# Tuning a nanobody against a bacterial HD domain protein

An aspartate in a loop of the target, a bacterial HD domain-containing protein, sat where all three CDRs of the starting nanobody converged. All structures and binding effects described here were computed, and none was measured.

Target sequence: MERVQRILNHPQFKKYMELNSQAEKDREFCRHDIQHSLDVARVAYIIALENKYDLDKEIIYITALLHDIAKWKQYSQKVDHAAEGSVLASEILVDLNLNKGDTEMILDAIAKHRKKEGHSTSLSKVLYAGDKSCRQCVSCTMIEECNWFINGSTPVLNY

Starting nanobody: QVQLQESGGGLVQAGGSLRLSCAASGGTISDYAMGWFRQAPGKEREFVAASSRSGRTTYYADSVRGRFTISRDNAKNTVYLEMNSLKPEDTAVYYCAAVRPRGAPLDDPESFNFWGQGTQVTVSS

A model of the two together, with the target as the first chain:
């Protein structure tokens, strides 16, 4: 996956992920770091394979790596990181020599990854599902204080 | 508009091998995800194999996995289905299909917009 490696080495990607890290340095709950993005990529790819979608592994990994790069802006400027992430991702994607169809599909999936409905492409569906299903709640040290589990529900491993 | 023509069908004994070809014209196969489907008399058209447009991902029906191989030759603008260890239940008309919109579920015949005319494969016991 040559383009995935180019993203990992891209100066803007490194900058945005460092800004996320600094904005979340004191966060005790789930963080939006590189490990999260890779977990999303793996789960989204498993889902794509299960459904036999016409989606390349590289496209799924590109989309997952870029989906949270604007999270630092959401903390500092109260903007939606999905919509802003699509804008920032477009700046990185121009350096990857992707065709227009793939670029548009990637940007659409990033812009919609926080929405439960309205997914018009299989890429946006698997990114959303991967993002929701990749959390390591079964080993989380904050379960008793997490709003998702406060009412006594227990985490379930789906991927 | 891409047009698809299958060839290479015929009569073969059980355990034998056959290679189907799907020649494309009026379009370039690298712009399409490609599939093979088959239809036995009185049955619905069923999924056999599919290739993503890049050729990097392939899918197979459980009944053919390990025996059939889908491949592409972009220089010849042709998709192949290599069928080994053939069984009488593989007897069917085989169709090549193509879809241009990205991300389609490739095991669903309704995903595909372009179809060949089909080629008969008959496997005798």
């Amino acid at each position: 996956m040559e383009r995935v490696q180019r993203i990992l080495n891209h100066p803007q990607f490194k900058k945005y992920m460092e800004l996320n890290s600094q904005a979340e340095k004191d966060r005790e709950f789930c963080r939006h770091d590189i490990q999260h993005s890779l977990d999303v990529a793996r789960v989204a790819y498993i889902i794509a394979l299960e459904n036999k979608y016409d989606l390349d592994k590289e496209i799924i990994y590109i989309t997952a790596l870029l989906h949270d790069i604007a999270k630092w802006k959401q903390y500092s400027q109260k903007v939606d990181h999905a919509a802003e992430g699509s804008v920032l991702a477009s700046e990185i994607l121009v350096d990857l020599n992707l065709n227009k169809g793939d670029t548009e599909m990637i940007l659409d999936a990033i812009a919609k990854h926080r929405k439960k409905e309205g997914h018009s492409t299989s890429l946006s569906k698997v990114l959303y599902a991967g993002d929701k299903s990749c959390r390591q709640c079964v080993s989380c040290t904050m379960i008793e204080e997490c709003n998702w589990f406060i009412n006594g529900s227990t985490p379930v491993l789906n991927y | 508009q891409v047009q698809l023509q299958e060839s290479g069908g015929g009569l073969v004994q059980a355990g034998g091998s056959l290679r189907l070809s799907c020649a494309a014209s009026g379009g370039t196969i690298s712009d399409y995800a490609m599939g093979w489907f088959r239809q036995a008399p009185g049955k619905e058209r069923e999924f056999v194999a599919a290739s993503s447009r890049s050729g990097r991902t392939t899918y197979y029906a459980d009944s053919v996995r390990g025996r059939f191989t889908i491949s592409r030759d972009n220089a010849k603008n042709t998709v192949y289905l290599e069928m080994n260890s053939l069984k009488p239940e593989d007897t069917a008309v085989y169709y090549c299909a193509a879809v241009r919109p990205r991300g389609a579920p490739l095991d669903d015949p309704e995903s595909f917009n372009f179809w060949g005319q089909g080629t008969q494969v008959t496997v005798s016991s």

Numbering is sequential along each chain, with no antibody scheme applied. The aspartate was target Asp54, in a loop running from Lys52 to Asp56. The binder's CDR3 hydrogen-bonded to this loop backbone to backbone, while CDR2 reached along it and onto helical Leu49. A script chose the swaps, applying each set to the running best.

## Y59I/L106H

With Y59I/L106H, the binder was expected to bind far less tightly. In CDR2, Tyr59 had rested on target Leu49 and Lys52 and hydrogen-bonded to the Tyr53 backbone. In CDR3, Leu106 had paired backbones with target Lys52 and leaned on Asp54. The variant had no reliable pose. Isoleucine lacks tyrosine's reach and hydroxyl, a plausible cost.

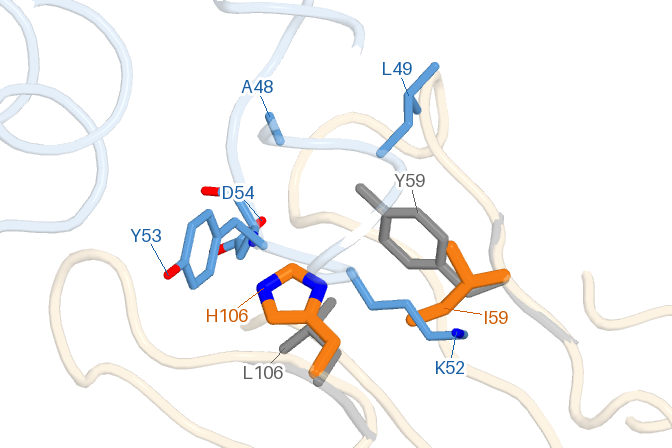
Y59I/L106H laid onto the earlier pose near target Leu49, Lys52 and Asp54, with old side chains gray, new ones orange and target residues blue. Only one of the repeated predictions is pictured each time, with dashes for its possible hydrogen bonds; the description keeps to bonds found in a majority of the models.

## A33L/A104L

The A33L/A104L mutant looked like a large step backward in the prediction. Ala33 of CDR1 had touched target Asp54, and Ala104 of CDR3 had bonded to that residue's backbone. No convincing complex emerged. Leucine at binder position 33 may have crowded the aspartate, but the swaps could not be separated.

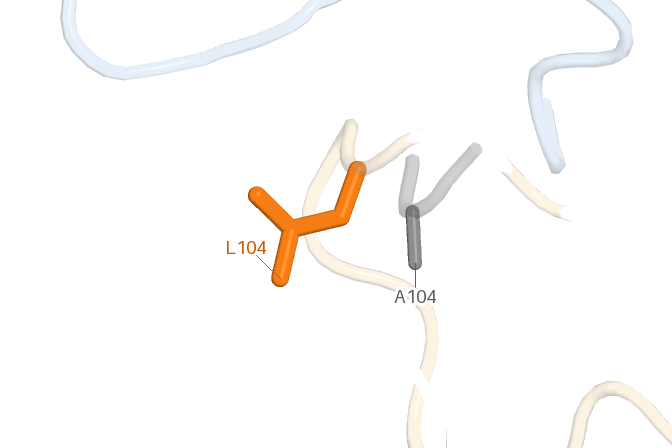
A104L laid onto the earlier pose, with no target residue near enough to draw.

## A33V/G103M

A33V/G103M was annotated as probably a much worse binder, and its placement was uncertain. Besides changing Ala33, it removed CDR3's Gly103, whose backbone had bonded to target Asp54 and Ser122. Glycine permits close approaches and unusual backbone angles, which methionine may have prevented.

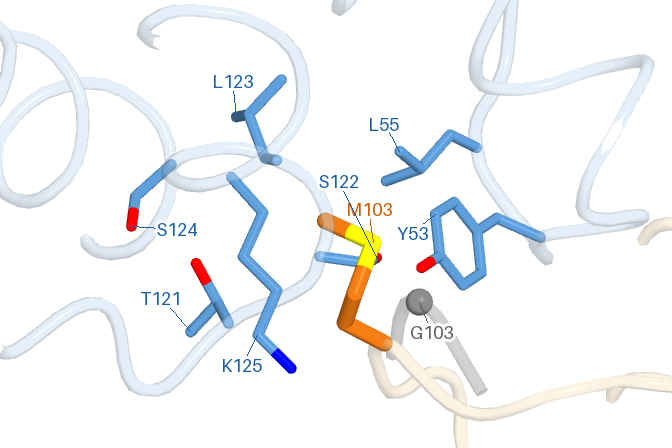
G103M laid onto the earlier pose near target Tyr53, Leu55 and Ser122.

## S54P/Y59K

Engineering in S54P/Y59K gave the target a far looser predicted partner, with no dependable binding mode. Binder Ser54, in CDR2, had hydrogen-bonded to target Asp56, and proline has no donor to offer. Lysine in place of Tyr59 would also bring positive charge near target Lys52. Either could have hurt.

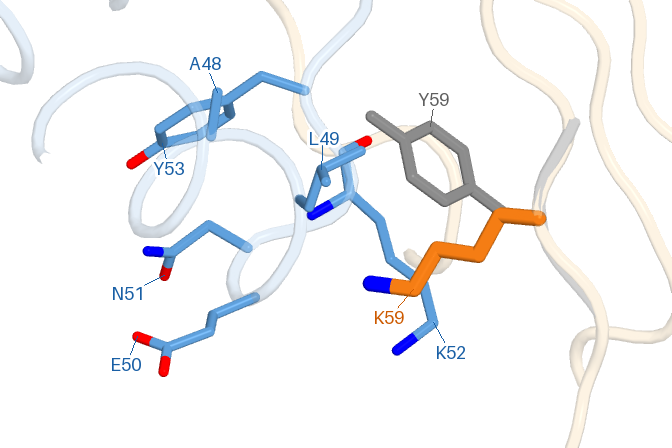
Y59K laid onto the earlier pose near target Leu49, Lys52 and Tyr53.

## Y59F/L106M/D107V

With Y59F/L106M/D107V, the modelled binder appeared to hold the target far less tightly. The swaps removed Tyr59's hydroxyl, replaced Leu106 and took the charge from CDR3's Asp107. All three original residues had contacted target Lys52, so disturbing its surroundings may explain why no trustworthy pose was found.

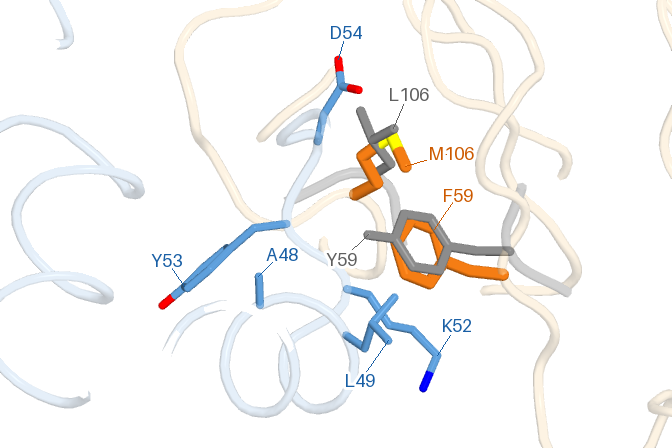
Y59F and L106M near target Leu49, Lys52 and Asp54.

## A33S/S54R/A104F

With A33S/S54R/A104F, much weaker binding was expected. Binder Ala33 and Ala104 had met target Asp54, and binder Ser54 had bonded to Asp56. Arginine might seem a match for an acidic loop, but it is much longer than serine. With no credible pose, the cause remained open.

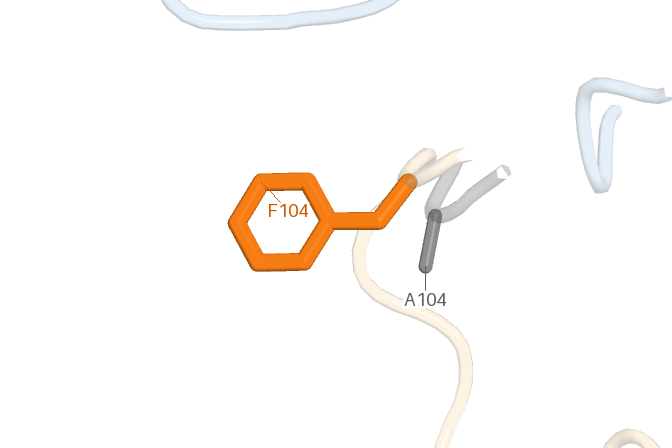
A104F, with no target residue within drawing range.

## S52T/R56H

The S52T/R56H mutant looked like a predicted improvement and became the running best. Binder Ser52, in CDR2, had only grazed target Asp54 and Asp56, whereas threonine packed against Asp54. Neither arginine nor histidine at binder position 56 kept a steady contact. Threonine's extra methyl may have filled a gap, although its effect was not isolated.

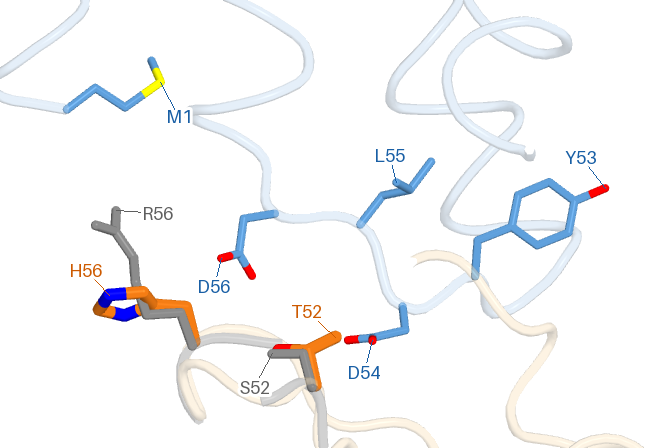
S52T/R56H beside the target loop from Tyr53 to Asp56.

## R102H/G103K

R102H/G103K was marked as probably a much worse binder. CDR3's Arg102 had bonded to target Asn99, formed a salt bridge with Asp102 and lain against Met105; histidine merely brushed Ser122. Lys103 rested on target Ser120 and Thr121 without glycine's backbone bonds, and binder Ala104 lost its bond to Asp54.

Binder Arg53 gained a salt bridge to target Asp102, and Leu106 reached Tyr53, but these apparently could not make up for the broken backbone pairing.

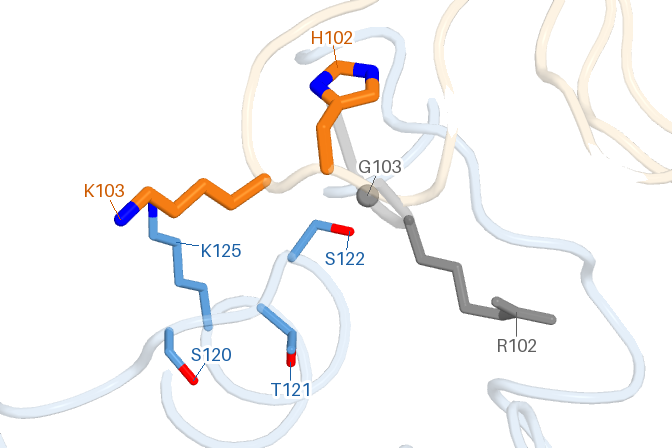
R102H/G103K near target Ser120, Thr121 and Ser122, with the old binder laid onto the new pose.

## R102G/P105V/D107G

Given R102G/P105V/D107G, the target was predicted to find the binder a looser partner. Valine kept Pro105's contact with target Tyr53, but the glycines gave up Arg102's contacts and Asp107's salt bridge to target Lys52. Binder Gly103 also lost its backbone bonds, suggesting a slacker CDR3, although Arg53 picked up target Asp102.

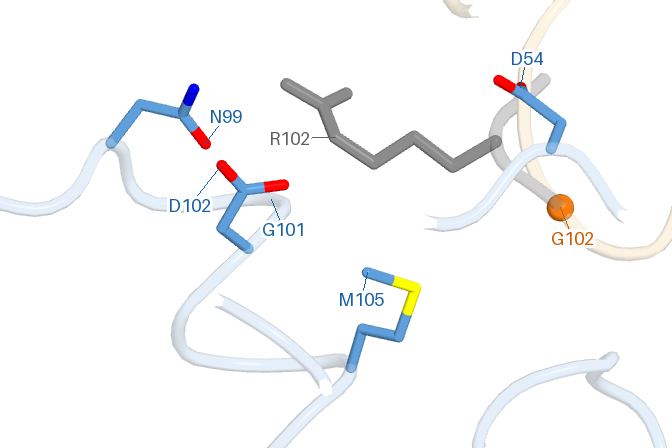
R102G with target Asp54, Asn99, Asp102 and Met105.

## T52N/L106E

With T52N/L106E, binding appeared far weaker in the model, and no pose was convincing. Binder Thr52 and Leu106 had both packed on target Asp54. Both replacements were more polar, and glutamate would put a negative charge beside that aspartate, a likely source of repulsion.

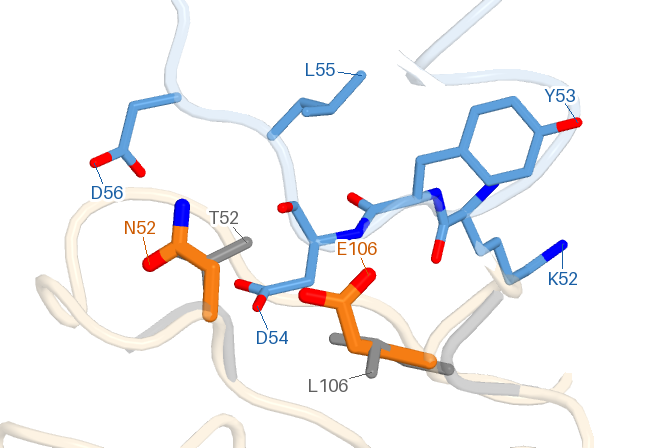
T52N/L106E laid onto the earlier pose along target Lys52 to Asp56.

## R102T/A104S

With R102T/A104S, the binder was expected to bind less tightly. Threonine still touched target Met105 but lost arginine's interactions with Asn99 and Asp102. Binder Ser104 preserved the backbone bond to target Asp54, so losing the long, positive side chain seemed the likelier cause.

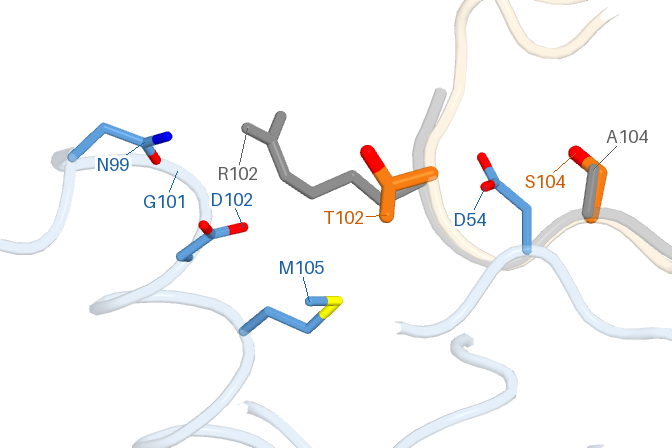
R102T/A104S with target Asp54, Asn99, Asp102 and Met105.

## T52I/A104M

The T52I/A104M mutant looked like a step forward in the prediction and became the running best. Isoleucine extended threonine's packing from target Asp54 to Asp56, and binder His56 gained a hydrogen bond to Asp56. A larger branched side chain may have fitted the loop more snugly.

Binder Met104 kept the backbone bond to target Asp54. That position evidently had room, which made bulk there a less likely explanation for the earlier A104L and A104F results.

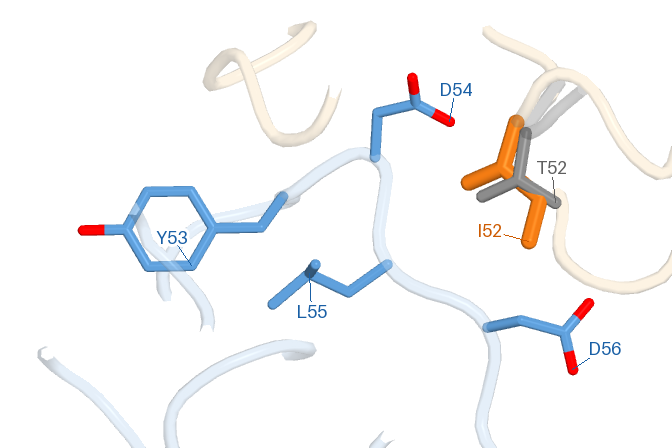
T52I against target Asp54 and Asp56.

## I52R/R102E

I52R/R102E was logged as probably a far worse binder and could not be placed reliably. Arginine replaced the compact Ile52 packed on target Asp54 and Asp56. Glutamate reversed the charge that had paired with target Asp102. Crowding and repulsion were both plausible.

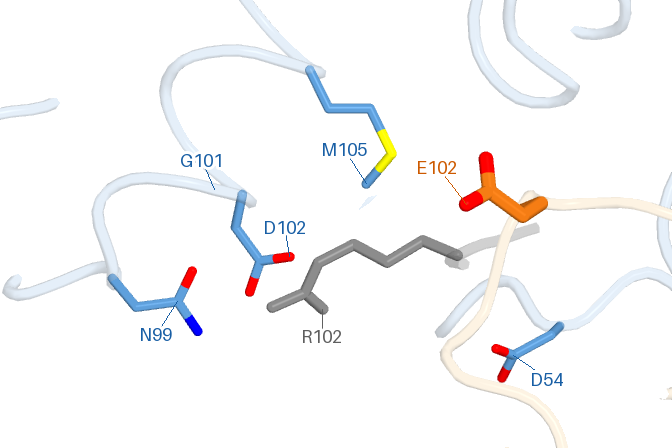
R102E laid onto the earlier pose near target Asp54, Asp102 and Met105.

## I52L/G103N

Building in I52L/G103N gave the target a much looser predicted partner, again without a settled pose. Leucine matched Ile52 in size but shifted its branch point, while asparagine added a side chain where Gly103 had bonded to target Asp54 and Ser122. Earlier results with that glycine made its loss the stronger suspect.

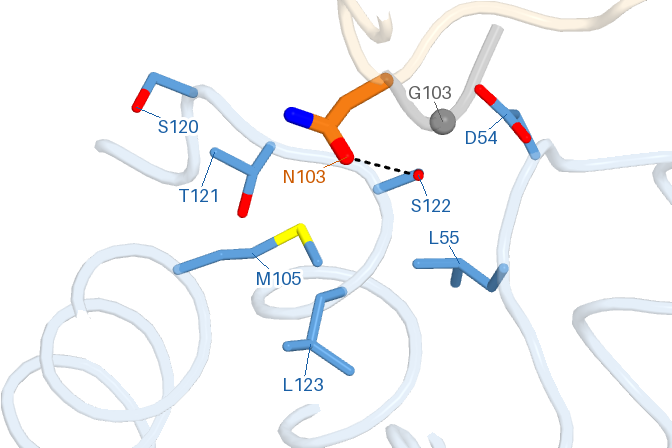
G103N near target Asp54, Leu55 and Ser122.

## P101K/G103S/L106E

With P101K/G103S/L106E, the computed binder appeared to bind far less tightly, and its position was unresolved. CDR3's Pro101 had hardly reached target Asp54, whereas Gly103 and Leu106 had anchored the backbone pairing. Even serine may have been too large at 103, though glutamate near target Asp54 could also account for the result.

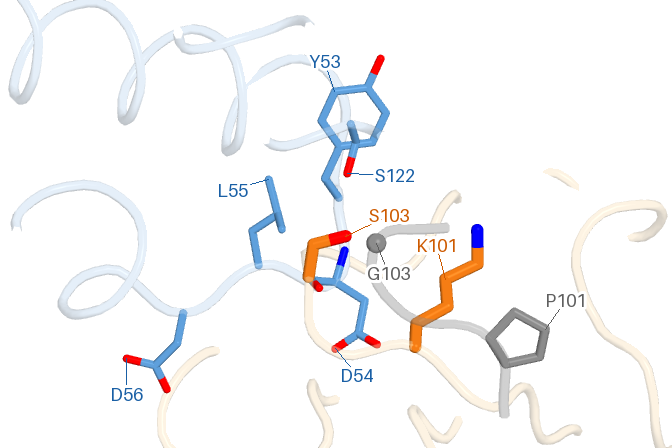
G103S and P101K laid onto the earlier pose near target Asp54 and Ser122.

## R53A/P101K/N113S

With R53A/P101K/N113S, tighter binding was expected, and this became the running best. In CDR2, alanine lost Arg53's salt bridge to target Asp54 but kept its backbone hydrogen bond. Binder Arg102 took over the salt bridge and packed on Asp54, leaving target Asp102 and Met105. Binder Ile52 no longer packed on Asp56.

In CDR3, Lys101 scarcely touched the target, and position 113 made no lasting contact before or after. Removing Arg53 may have freed room for Arg102, but the contacts alone did not explain the gain.

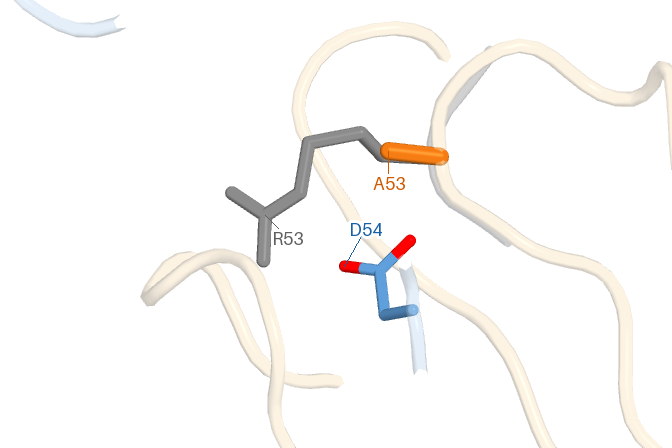
R53A beside target Asp54.

## Y59R/G103R/D107R

The Y59R/G103R/D107R mutant looked like a major setback in the model, with no believable pose. Tyr59's packing on target Leu49, Lys52 and Tyr53 was put at risk, as were Gly103's backbone bonds. Arginines at binder positions 59 and 107 would also flank target Lys52 with like charges.

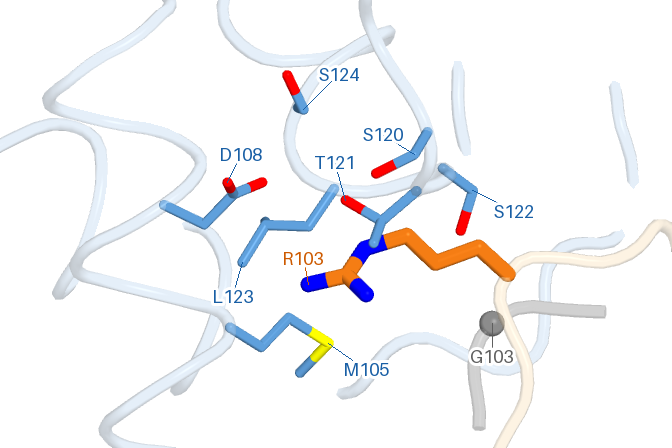
G103R laid onto the earlier pose near target Met105, Asp108 and Ser122.

## S54D/Y59F

S54D/Y59F was noted as probably a worse binder. Binder Ser54's hydrogen bond to target Asp56 gave way to a close approach between like charges. Phe59 still packed on target Leu49 and Lys52 but lost both the packing and the hydrogen bond with Tyr53. A new salt bridge from binder Arg102 to target Asp56 apparently did not compensate.

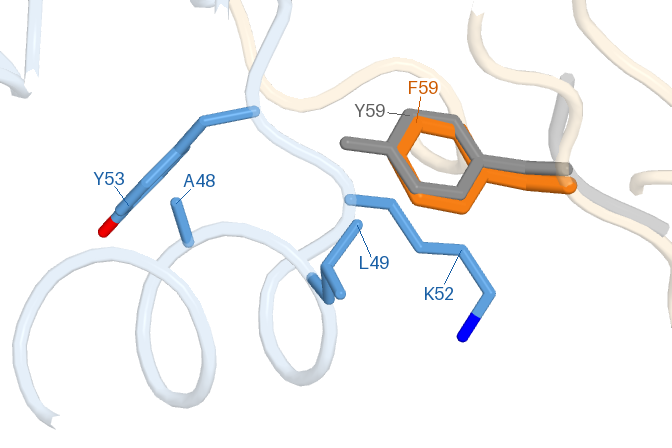
Y59F near target Leu49, Lys52 and Tyr53.

## The final design

The overall best was the R53A/P101K/N113S variant, carrying S52I/R53A/R56H/P101K/A104M/N113S relative to the start. Its predicted binding was far better than the starting nanobody's, and its interface was modelled with confidence.

Final sequence: QVQLQESGGGLVQAGGSLRLSCAASGGTISDYAMGWFRQAPGKEREFVAASIASGHTTYYADSVRGRFTISRDNAKNTVYLEMNSLKPEDTAVYYCAAVRKRGMPLDDPESFSFWGQGTQVTVSS

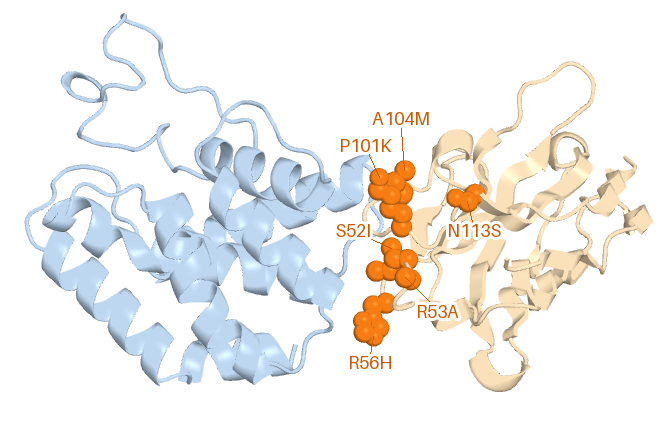
The final complex, with the target pale blue, the binder pale orange and side chains that differ from the start as orange spheres.

## What this target wants

The predictions favored a binder that paired backbones with target Lys52 and Asp54 through positions 103, 104 and 106. Every variant replacing Gly103 or Leu106 fared far worse, though always alongside other swaps. Position 104 accepted alanine or methionine, consistent with a contact made through its backbone.

Around target Asp54, they favored small residues at binder positions 33 and 53, isoleucine at 52, and arginine at 102 to supply the salt bridge. Target Asp56 was best served by hydrogen bonds from binder Ser54 and His56. At the loop's other end, binder Tyr59 offered a ring for target Leu49 and Lys52 and a hydroxyl for the Tyr53 backbone. Framework Phe47 and CDR3's Asp107 also lay against target Lys52, with Pro105 on Tyr53.

The predictions argued against any side chain at binder position 103, losing Tyr59's hydroxyl or Arg102's charge, and placing acids beside target Asp54 and Asp56 or bases beside Lys52. Because every variant combined swaps, these preferences remain inferences.